The target is a DUF985 domain-containing protein from the bacterial family Devosiaceae, and the sequence here may be just one domain of it.

Target sequence: MPAQEPAVAARDGESGCWRRDYDPAHLAAHPDQQVTAMALAIVYRDRGDGLPYYAYGLEASLRDGWRGMAQSTCHPYGAVLRCSVDCDGGGVDVSRRGNGDVLVDLEAVGYIVLTGGCGAEEGEETFELTPGKDDRQFLLHAADAKLCRGLMPDW

The site combines strands, which offer aromatic and small polar side chains, with loops carrying both charged and hydrophobic ones. The binder is a 63-residue minibinder whose starting design has no reliable placement on the target.

Starting binder sequence: DNKPVKKRILLSNGKIVEVYYRKNKKGKASVLFIDDPYKIWMPLTSFEAIAKHHKLKYKFLDQ

Predicted starting complex, target first:
Amino acid sequence: MPAQEPAVAARDGESGCWRRDYDPAHLAAHPDQQVTAMALAIVYRDRGDGLPYYAYGLEASLRDGWRGMAQSTCHPYGAVLRCSVDCDGGGVDVSRRGNGDVLVDLEAVGYIVLTGGCGAEEGEETFELTPGKDDRQFLLHAADAKLCRGLMPDW
Amino acid sequence: DNKPVKKRILLSNGKIVEVYYRKNKKGKASVLFIDDPYKIWMPLTSFEAIAKHHKLKYKFLDQ
């Protein structure tokens, strides 16, 4: 049943932290992959008001040294959690994989805006990550919750 | 951009939730649950999807 369960169980306080730092050998073998590291935190909140939700933070680093982050919410969408970014900022789909891994899929949504979403001031840089040639999906590994510190306010 | 304002939302289950509400320059709305410990803004479209998933309709009371 792992393929049909959400990455984080729909029970108040359930959470997960996942990271992947791609090693030099992987990056050399995949020269078109621009993402060099990714971290994801998800938490489920249910306060009894009838609108429980998933909150998430995603951070990605690129070959050129750029680093960006998105923070917003996810909702169940078929077999995945669809995690969106405010103000038409796209998003990613997140699904469970074996051994506690998650797959972050950028291709189904098609883009995600990192840094400077809806609240960005005039002139702030934003970055739109797209699948490109080799950034369509990212397999992330379960990590200690402390390694996702900073991906969401008050984490 | 515009200063967030408080709004109340009536859910079809009879409950009222309070949010901060803002719009960007393109007119896209976002909400933040007032008592949200994570302080996460969500697009109104995401709020709508969450409500739809839970089979709830909603109405802003302060418009």

All structures and binding effects described here are predicted by computation, and none is measured in a laboratory. Each design makes one edit to the binder that is best so far, called the parent.

## Design 1: Lys28Arg

Q: Binder Lys28, in the third strand, has no assignable contacts because the parent's placement is uncertain. Would Lys28Arg bind more weakly than the parent, or more strongly?

A: More strongly, the prediction says, and this becomes the parent. Arg28 rests against target Asp88 and forms a salt bridge with it. Arginine's broad charged group pairs well with a carboxylate, which may help settle the binder.

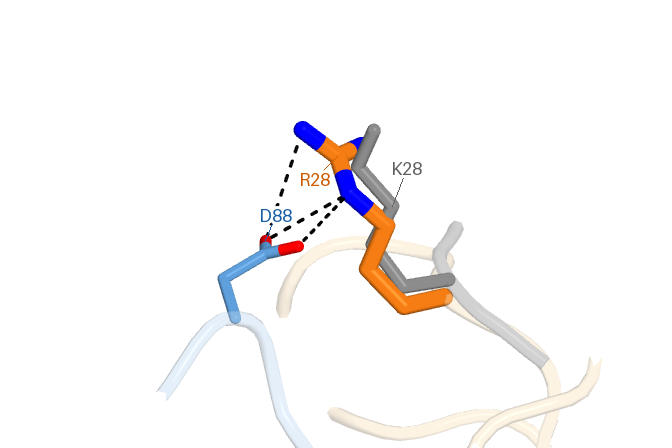
Lys28Arg beside target Asp88, with the old side chain gray, the new one orange and the target blue. Each close-up shows one of several predicted models, with close polar atoms joined by dashes; only those that persist from model to model count as bonds in the text.

## Design 2: Tyr38Arg

Q: Binder loop residue Tyr38 lies against target Val43 and Arg45. Which binds more strongly, Tyr38Arg or the parent?

A: Neither; they look equivalent in the prediction, and the parent stays. Arg38 keeps the Val43 contact but puts a positive charge near target Arg45, apparently at little net cost.

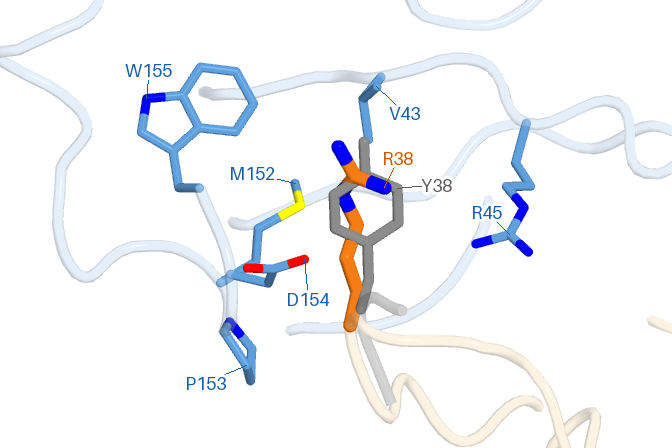
Tyr38Arg with target Val43, Arg45 and Met152 through Trp155.

## Design 3: Asp35Pro

Q: Binder loop residue Asp35 hydrogen-bonds through its backbone to target Arg45. Does Asp35Pro count as stronger, weaker or unchanged?

A: Weaker, by prediction, so it is dropped. The binder no longer has a dependable placement. Proline restricts the backbone and lacks an amide hydrogen, so it may disrupt the loop shape that meets the target.

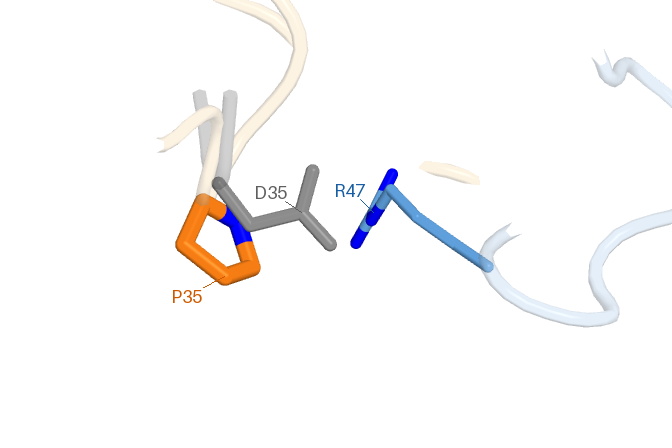
Asp35Pro near target Arg47.

## Design 4: Lys25Ala

Q: Binder Lys25, in the second strand, only grazes target Glu121 and Glu122. Hypothetically, would Lys25Ala make binding worse or better?

A: Neither, as modelled, and the parent stays. Ala25 makes no lasting target contact, suggesting that the lysine's brush with the glutamates contributes little.

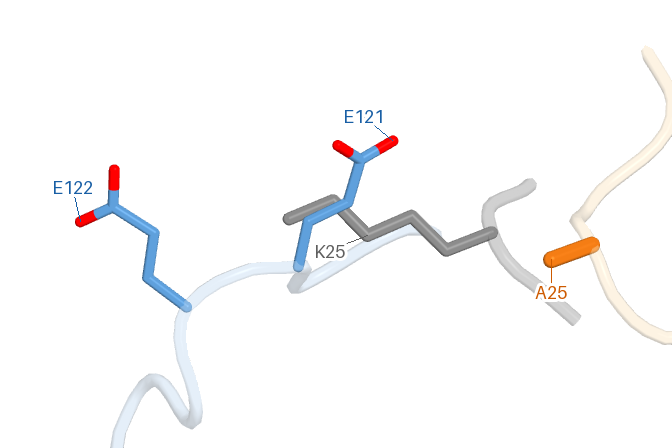
Lys25Ala with target Glu121 and Glu122.

## Design 5: Lys25Arg

Q: Lys25Arg keeps the charge of that same binder lysine, at the fringe of target Glu121 and Glu122. How should it rank?

A: Level with the parent in predicted binding, so it is not kept. Arg25 hydrogen-bonds to the backbone of target Cys118, which binder Asn24 now also touches. These additions bring no evident advantage.

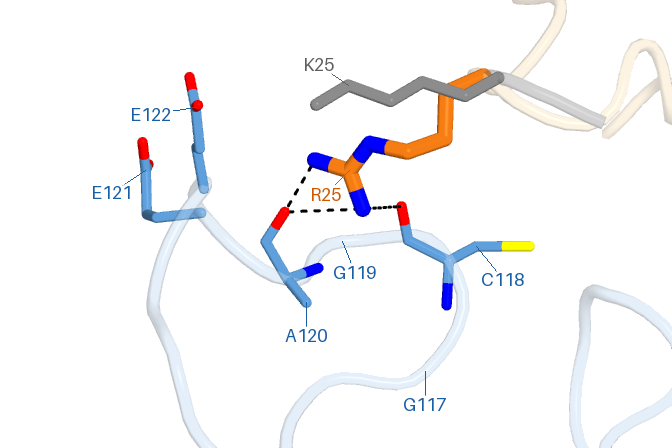
Lys25Arg beside the target stretch from Gly117 to Glu122.

## Design 6: Ile40Leu

Q: Binder loop residue Ile40 sits against target Ser72 and Pro153. Does Ile40Leu damage binding?

A: It doesn't; predicted binding improves, and the edit is carried forward. Leu40 keeps both contacts and adds target Ala55 and Gln71. Branching farther from the backbone probably fits this patch better. Elsewhere, binder Asn24 meets target Cys118 and binder Ile50 meets target Leu51, while binder Asn13 and Leu56 lose contacts along target Asp49 to Leu51.

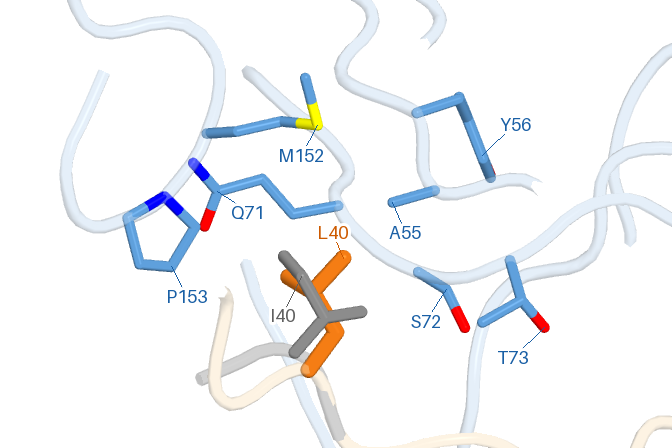
Ile40Leu among target Ala55, Gln71, Ser72 and Pro153.

## Design 7: Asn24Tyr

Q: Binder Asn24, in the second strand, touches target Cys87 and Cys118. Would Asn24Tyr bind more weakly than the parent, or more strongly?

A: More strongly, by prediction, making it the new parent. Tyr24 keeps both cysteine contacts and also leans on and hydrogen-bonds to target Asp88. A broad ring with a polar tip plausibly suits this mixed surface. Binder Lys25 gains a salt bridge to that aspartate, the binder Asp35 backbone bonds to target Arg47, and binder Tyr38 reaches target Ala55.

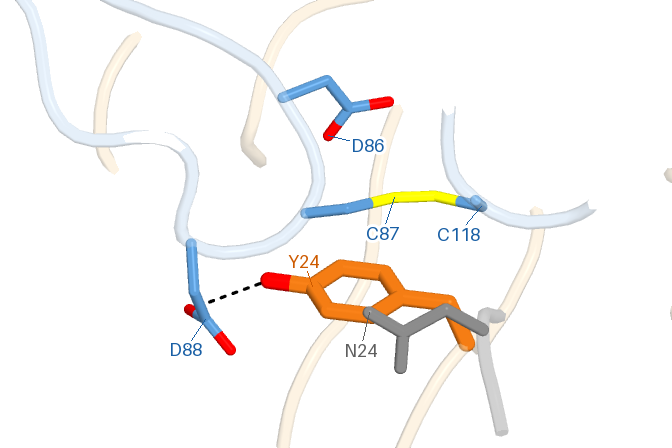
Asn24Tyr with target Asp86, Cys87, Asp88 and Cys118.

## Design 8: Asp35Glu

Q: The backbone of binder loop residue Asp35 now hydrogen-bonds to target Arg47. Which binds more strongly, Asp35Glu or the parent?

A: Neither; they are modelled as equivalent, and the parent stays. Glu35 has no persistent target contact. That bond thus seems dispensable, which fits the idea that proline's problem here is backbone shape.

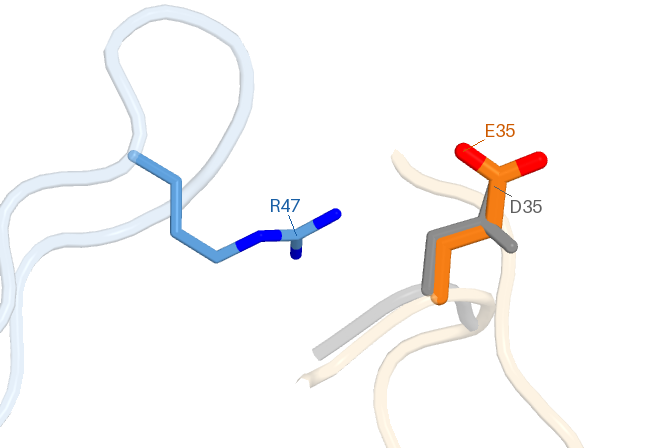
Asp35Glu near target Arg47.

## Design 9: Ile34Glu

Q: Binder loop residue Ile34 just brushes target Arg47. Does Ile34Glu count as stronger, weaker or unchanged?

A: Unchanged, as computed, so it is set aside. Glu34 finds no regular partner, and binder Asp35 loses its backbone bond to target Arg47. Placing an acid in an arginine's neighbourhood does not ensure a salt bridge.

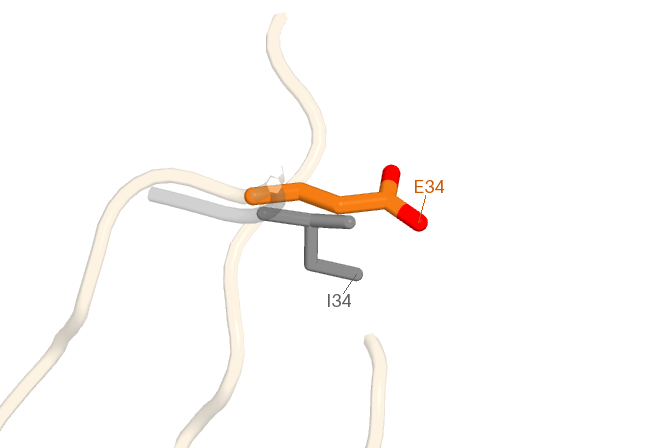
Ile34Glu, with no target residue close enough to be drawn.

## Design 10: Pro37Gly

Q: Binder loop residue Pro37 rests on target Arg45. Hypothetically, would Pro37Gly make binding worse or better?

A: Better, in the prediction, and this becomes the parent. Gly37 hardly reaches Arg45, but binder Leu11, Val17 and Phe33 gain contacts with target Leu51, Asp49 and Arg47, respectively. Binder Asp35 loses its backbone bond, and binder Ile50 leaves target Leu51. A more flexible loop may let the binder's strands settle against the target.

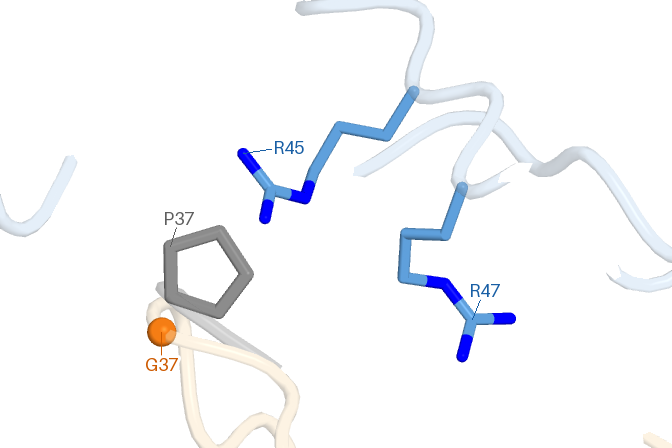
Pro37Gly with target Arg45 and Arg47.

## Design 11: Val17Ile

Q: Binder Val17, in the second strand, lies against target Asp49. How should Val17Ile rank against the parent?

A: Level with it, by prediction, so the parent stays. Ile17 makes the same contact. Binder Asn13 gains a bond to the target Asp49 backbone and binder Trp41 meets target Asp86, but binder Asp36 loses its salt bridge to target Arg47. These changes may cancel.

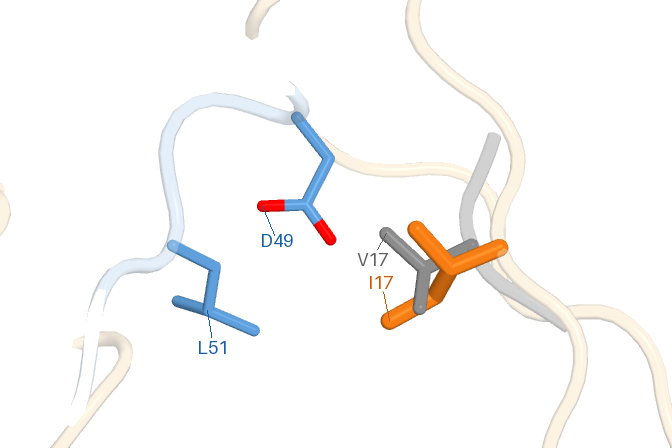
Val17Ile beside target Asp49 and Leu51.

## Design 12: Phe33Met

Q: Binder Phe33, in the third strand, contacts target Arg47, Leu51 and Tyr53. Does Phe33Met damage binding?

A: It doesn't; predicted binding is stable, though the edit is not kept. Met33 retains only Tyr53. Binder Ile50 replaces binder Leu11 against target Leu51, and binder Val17 and Asp36 lose some packing. The thinner contacts do not explain the even result.

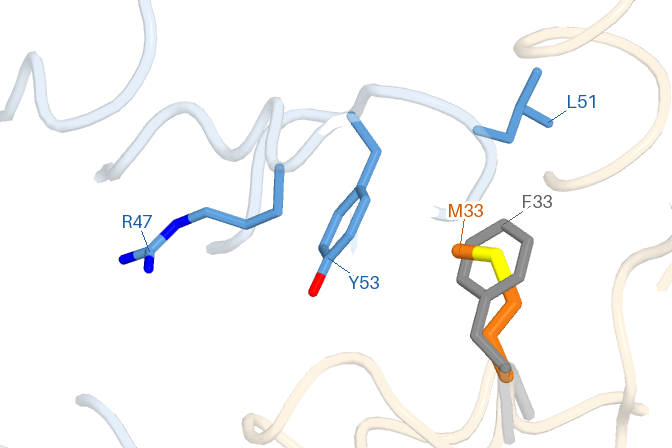
Phe33Met among target Arg47, Leu51 and Tyr53.

## Design 13: Tyr38Glu

Q: Binder loop residue Tyr38 now touches target Arg45, Ala55, Met152, Pro153 and Asp154, hydrogen-bonding to the last. Does Tyr38Glu count as stronger, weaker or unchanged?

A: Weaker, as modelled, and it is dropped. Glu38 trades those contacts for a salt bridge with target Arg45, while binder Asp36 loses its own bridge to that arginine and its hydrogen bond to target Tyr53. The two acids may compete. Since arginine is tolerated here in an earlier parent, size or charge may matter more than the ring itself.

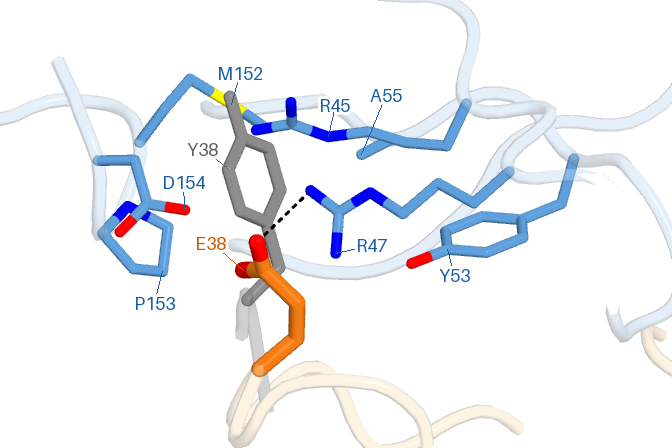
Tyr38Glu with target Arg45, Tyr53, Ala55 and Met152 through Asp154.

## Design 14: Leu40Phe

Q: Binder loop residue Leu40 nestles against target Ala55, Gln71 and Ser72. Hypothetically, would Leu40Phe make binding worse or better?

A: Neither is predicted, so leucine stays. Phe40 adds target Met152 and Pro153, and binder Trp41 meets target Asp86. The patch seems to have room for a ring, but leucine may already supply the useful packing.

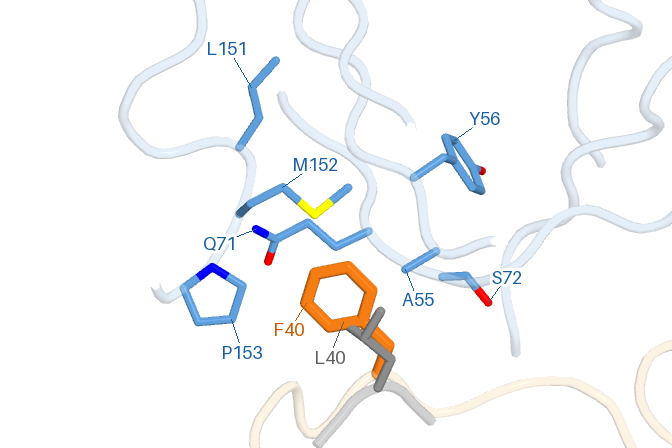
Leu40Phe among target Ala55, Gln71, Ser72, Met152 and Pro153.

## Design 15: Met42Arg

Q: Binder loop residue Met42 lies on target Thr73. How should Met42Arg rank against the parent?

A: Far below it in predicted binding, so it is discarded. Arg42 touches target Tyr53 and Thr73 without forming a salt bridge. Despite gains near target Asp49 and Gly50, binder Phe33 leaves target Tyr53, binder Pro43 leaves target Ser84, and binder Asp36 loses its bridge to target Arg47. A bulky, unpaired charge probably unsettles its neighbours.

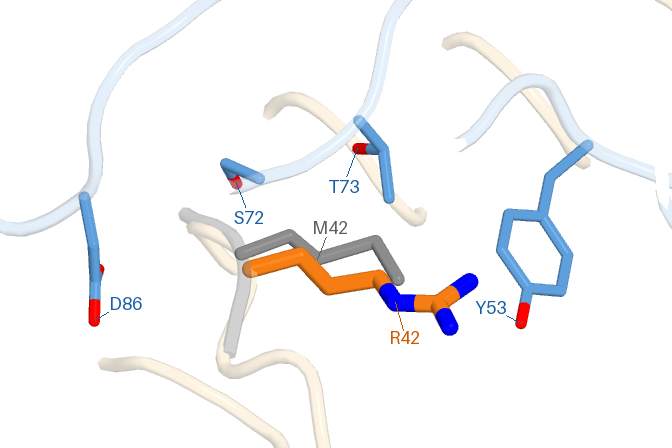
Met42Arg with target Tyr53, Ser72, Thr73 and Asp86.

## Design 16: Ser46Arg

Q: Binder Ser46, in the helix, hydrogen-bonds to target Ser84. Does Ser46Arg damage binding?

A: It does; predicted binding suffers greatly, and the parent stays. The binder can no longer be placed with confidence, so its new contacts are unknown. Arginine is probably too large for a close approach that suits serine.

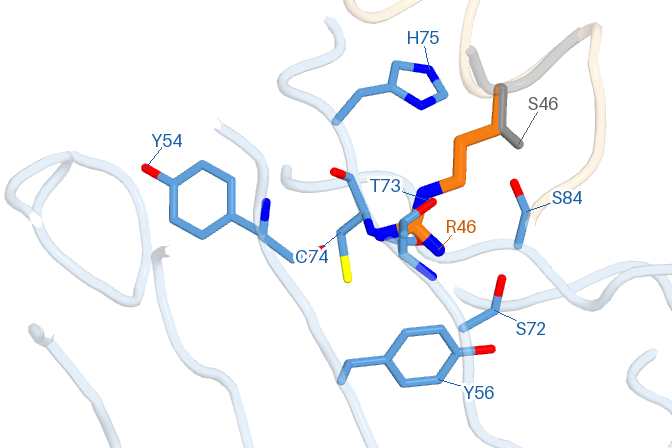
Ser46Arg laid onto the parent's pose, near target Thr73, Cys74, His75 and Ser84.

## Design 17: Asn13Gln

Q: Binder loop residue Asn13 only skims target Asp49 and Gly50. Would Asn13Gln bind more weakly than the parent, or more strongly?

A: More weakly, by prediction, so it is dropped. Gln13 holds no consistent contact, binder Asp36 loses its packing and salt bridge with target Arg47, and binder Tyr38 loses its hydrogen bond to target Asp154. Asparagine may support a turn that glutamine fits less well, though the local contacts alone do not explain the result.

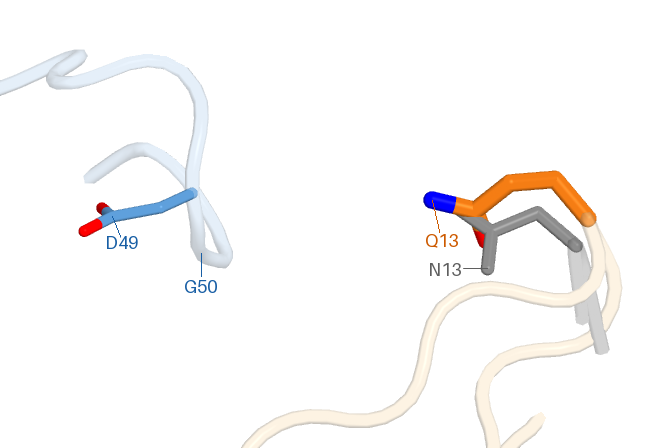
Asn13Gln near target Asp49 and Gly50.

## Design 18: Ala49Arg

Q: Binder Ala49, in the helix, sits against target His75. Which binds more strongly, Ala49Arg or the parent?

A: The parent, by a wide predicted margin, so it stays. Arg49 hydrogen-bonds to target Ser84 and forms a salt bridge with target Asp86, but the whole binder shifts. Binder Arg22 loses target Asp86 and Cys118, and binder Val17 loses target Asp49. The long side chain likely forces a poorer fit, which new contacts from binder Tyr38 and Leu40 do not repay.

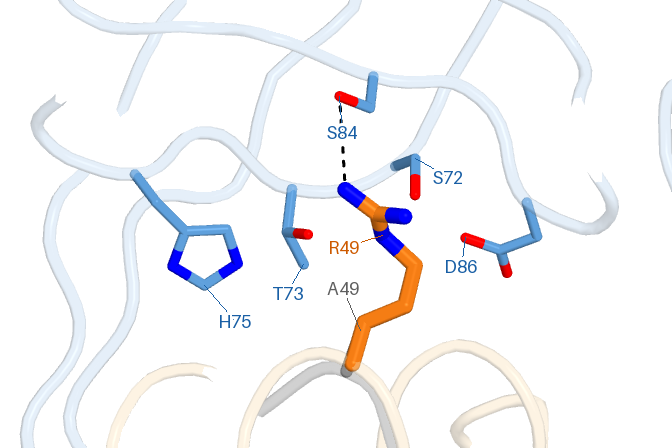
Ala49Arg with the parent laid onto the new pose, near target His75, Ser84 and Asp86.

## Design 19: Val17Leu

Q: Binder Val17 still contacts target Asp49 from the second strand. Does Val17Leu count as stronger, weaker or unchanged?

A: Unchanged, as computed, and valine stays. Leu17 touches the same aspartate. With valine, isoleucine and leucine faring alike, this position seems indifferent to their exact shape.

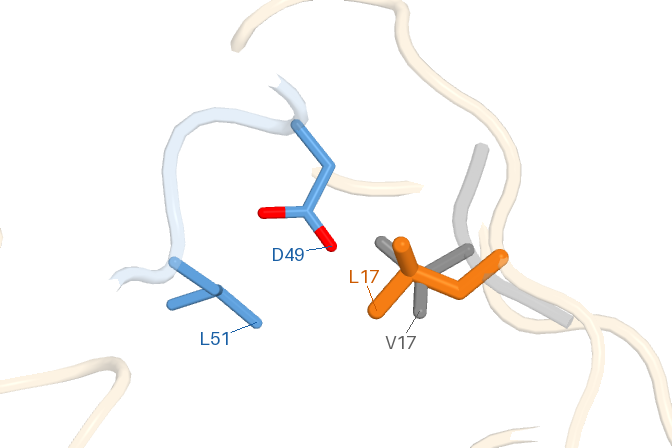
Val17Leu beside target Asp49 and Leu51.

## What the target wants

The best design is Design 10, which carries Lys28Arg, Ile40Leu, Asn24Tyr and Pro37Gly. It is predicted to bind far better than the start, and its interface is modelled with confidence.

Final binder sequence: DNKPVKKRILLSNGKIVEVYYRKYKKGRASVLFIDDGYKLWMPLTSFEAIAKHHKLKYKFLDQ

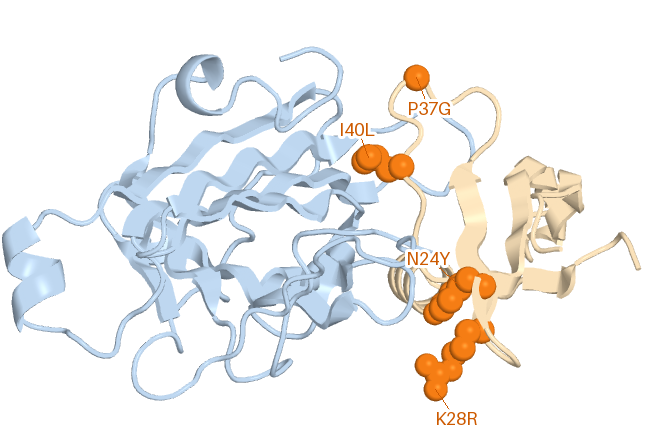
The whole final complex, with the target pale blue, the binder pale orange and the side chains that differ from the start as orange spheres.

The predictions favor positive and hydrogen-bonding side chains facing the target's acidic loop. Binder Arg28 and Lys25 pair with target Asp88, and binder Arg22 and Ser30 engage target Asp86. Binder Tyr24 bonds to target Asp88 while covering target Cys87 and Cys118.

In the binder's central loop, they favor glycine over proline at 37, a large side chain such as tyrosine at 38, and leucine or phenylalanine at 40. Binder Asp36 holds target Arg45, Arg47 and Tyr53, although no edit tests it directly. Around target Leu51 lie hydrophobic binder residues Leu11, Phe33, Phe47 and Leu56. Binder positions 17 and 33 tolerate the hydrophobic swaps tried, without gain.

The predictions disfavor proline at binder position 35, glutamate at 38 and glutamine at 13. Above all, they disfavor arginine at 42, 46 and 49, where the binder meets target Thr73, Ser84 and His75. There they favor the existing uncharged side chains: methionine at 42, and the small serine and alanine at 46 and 49.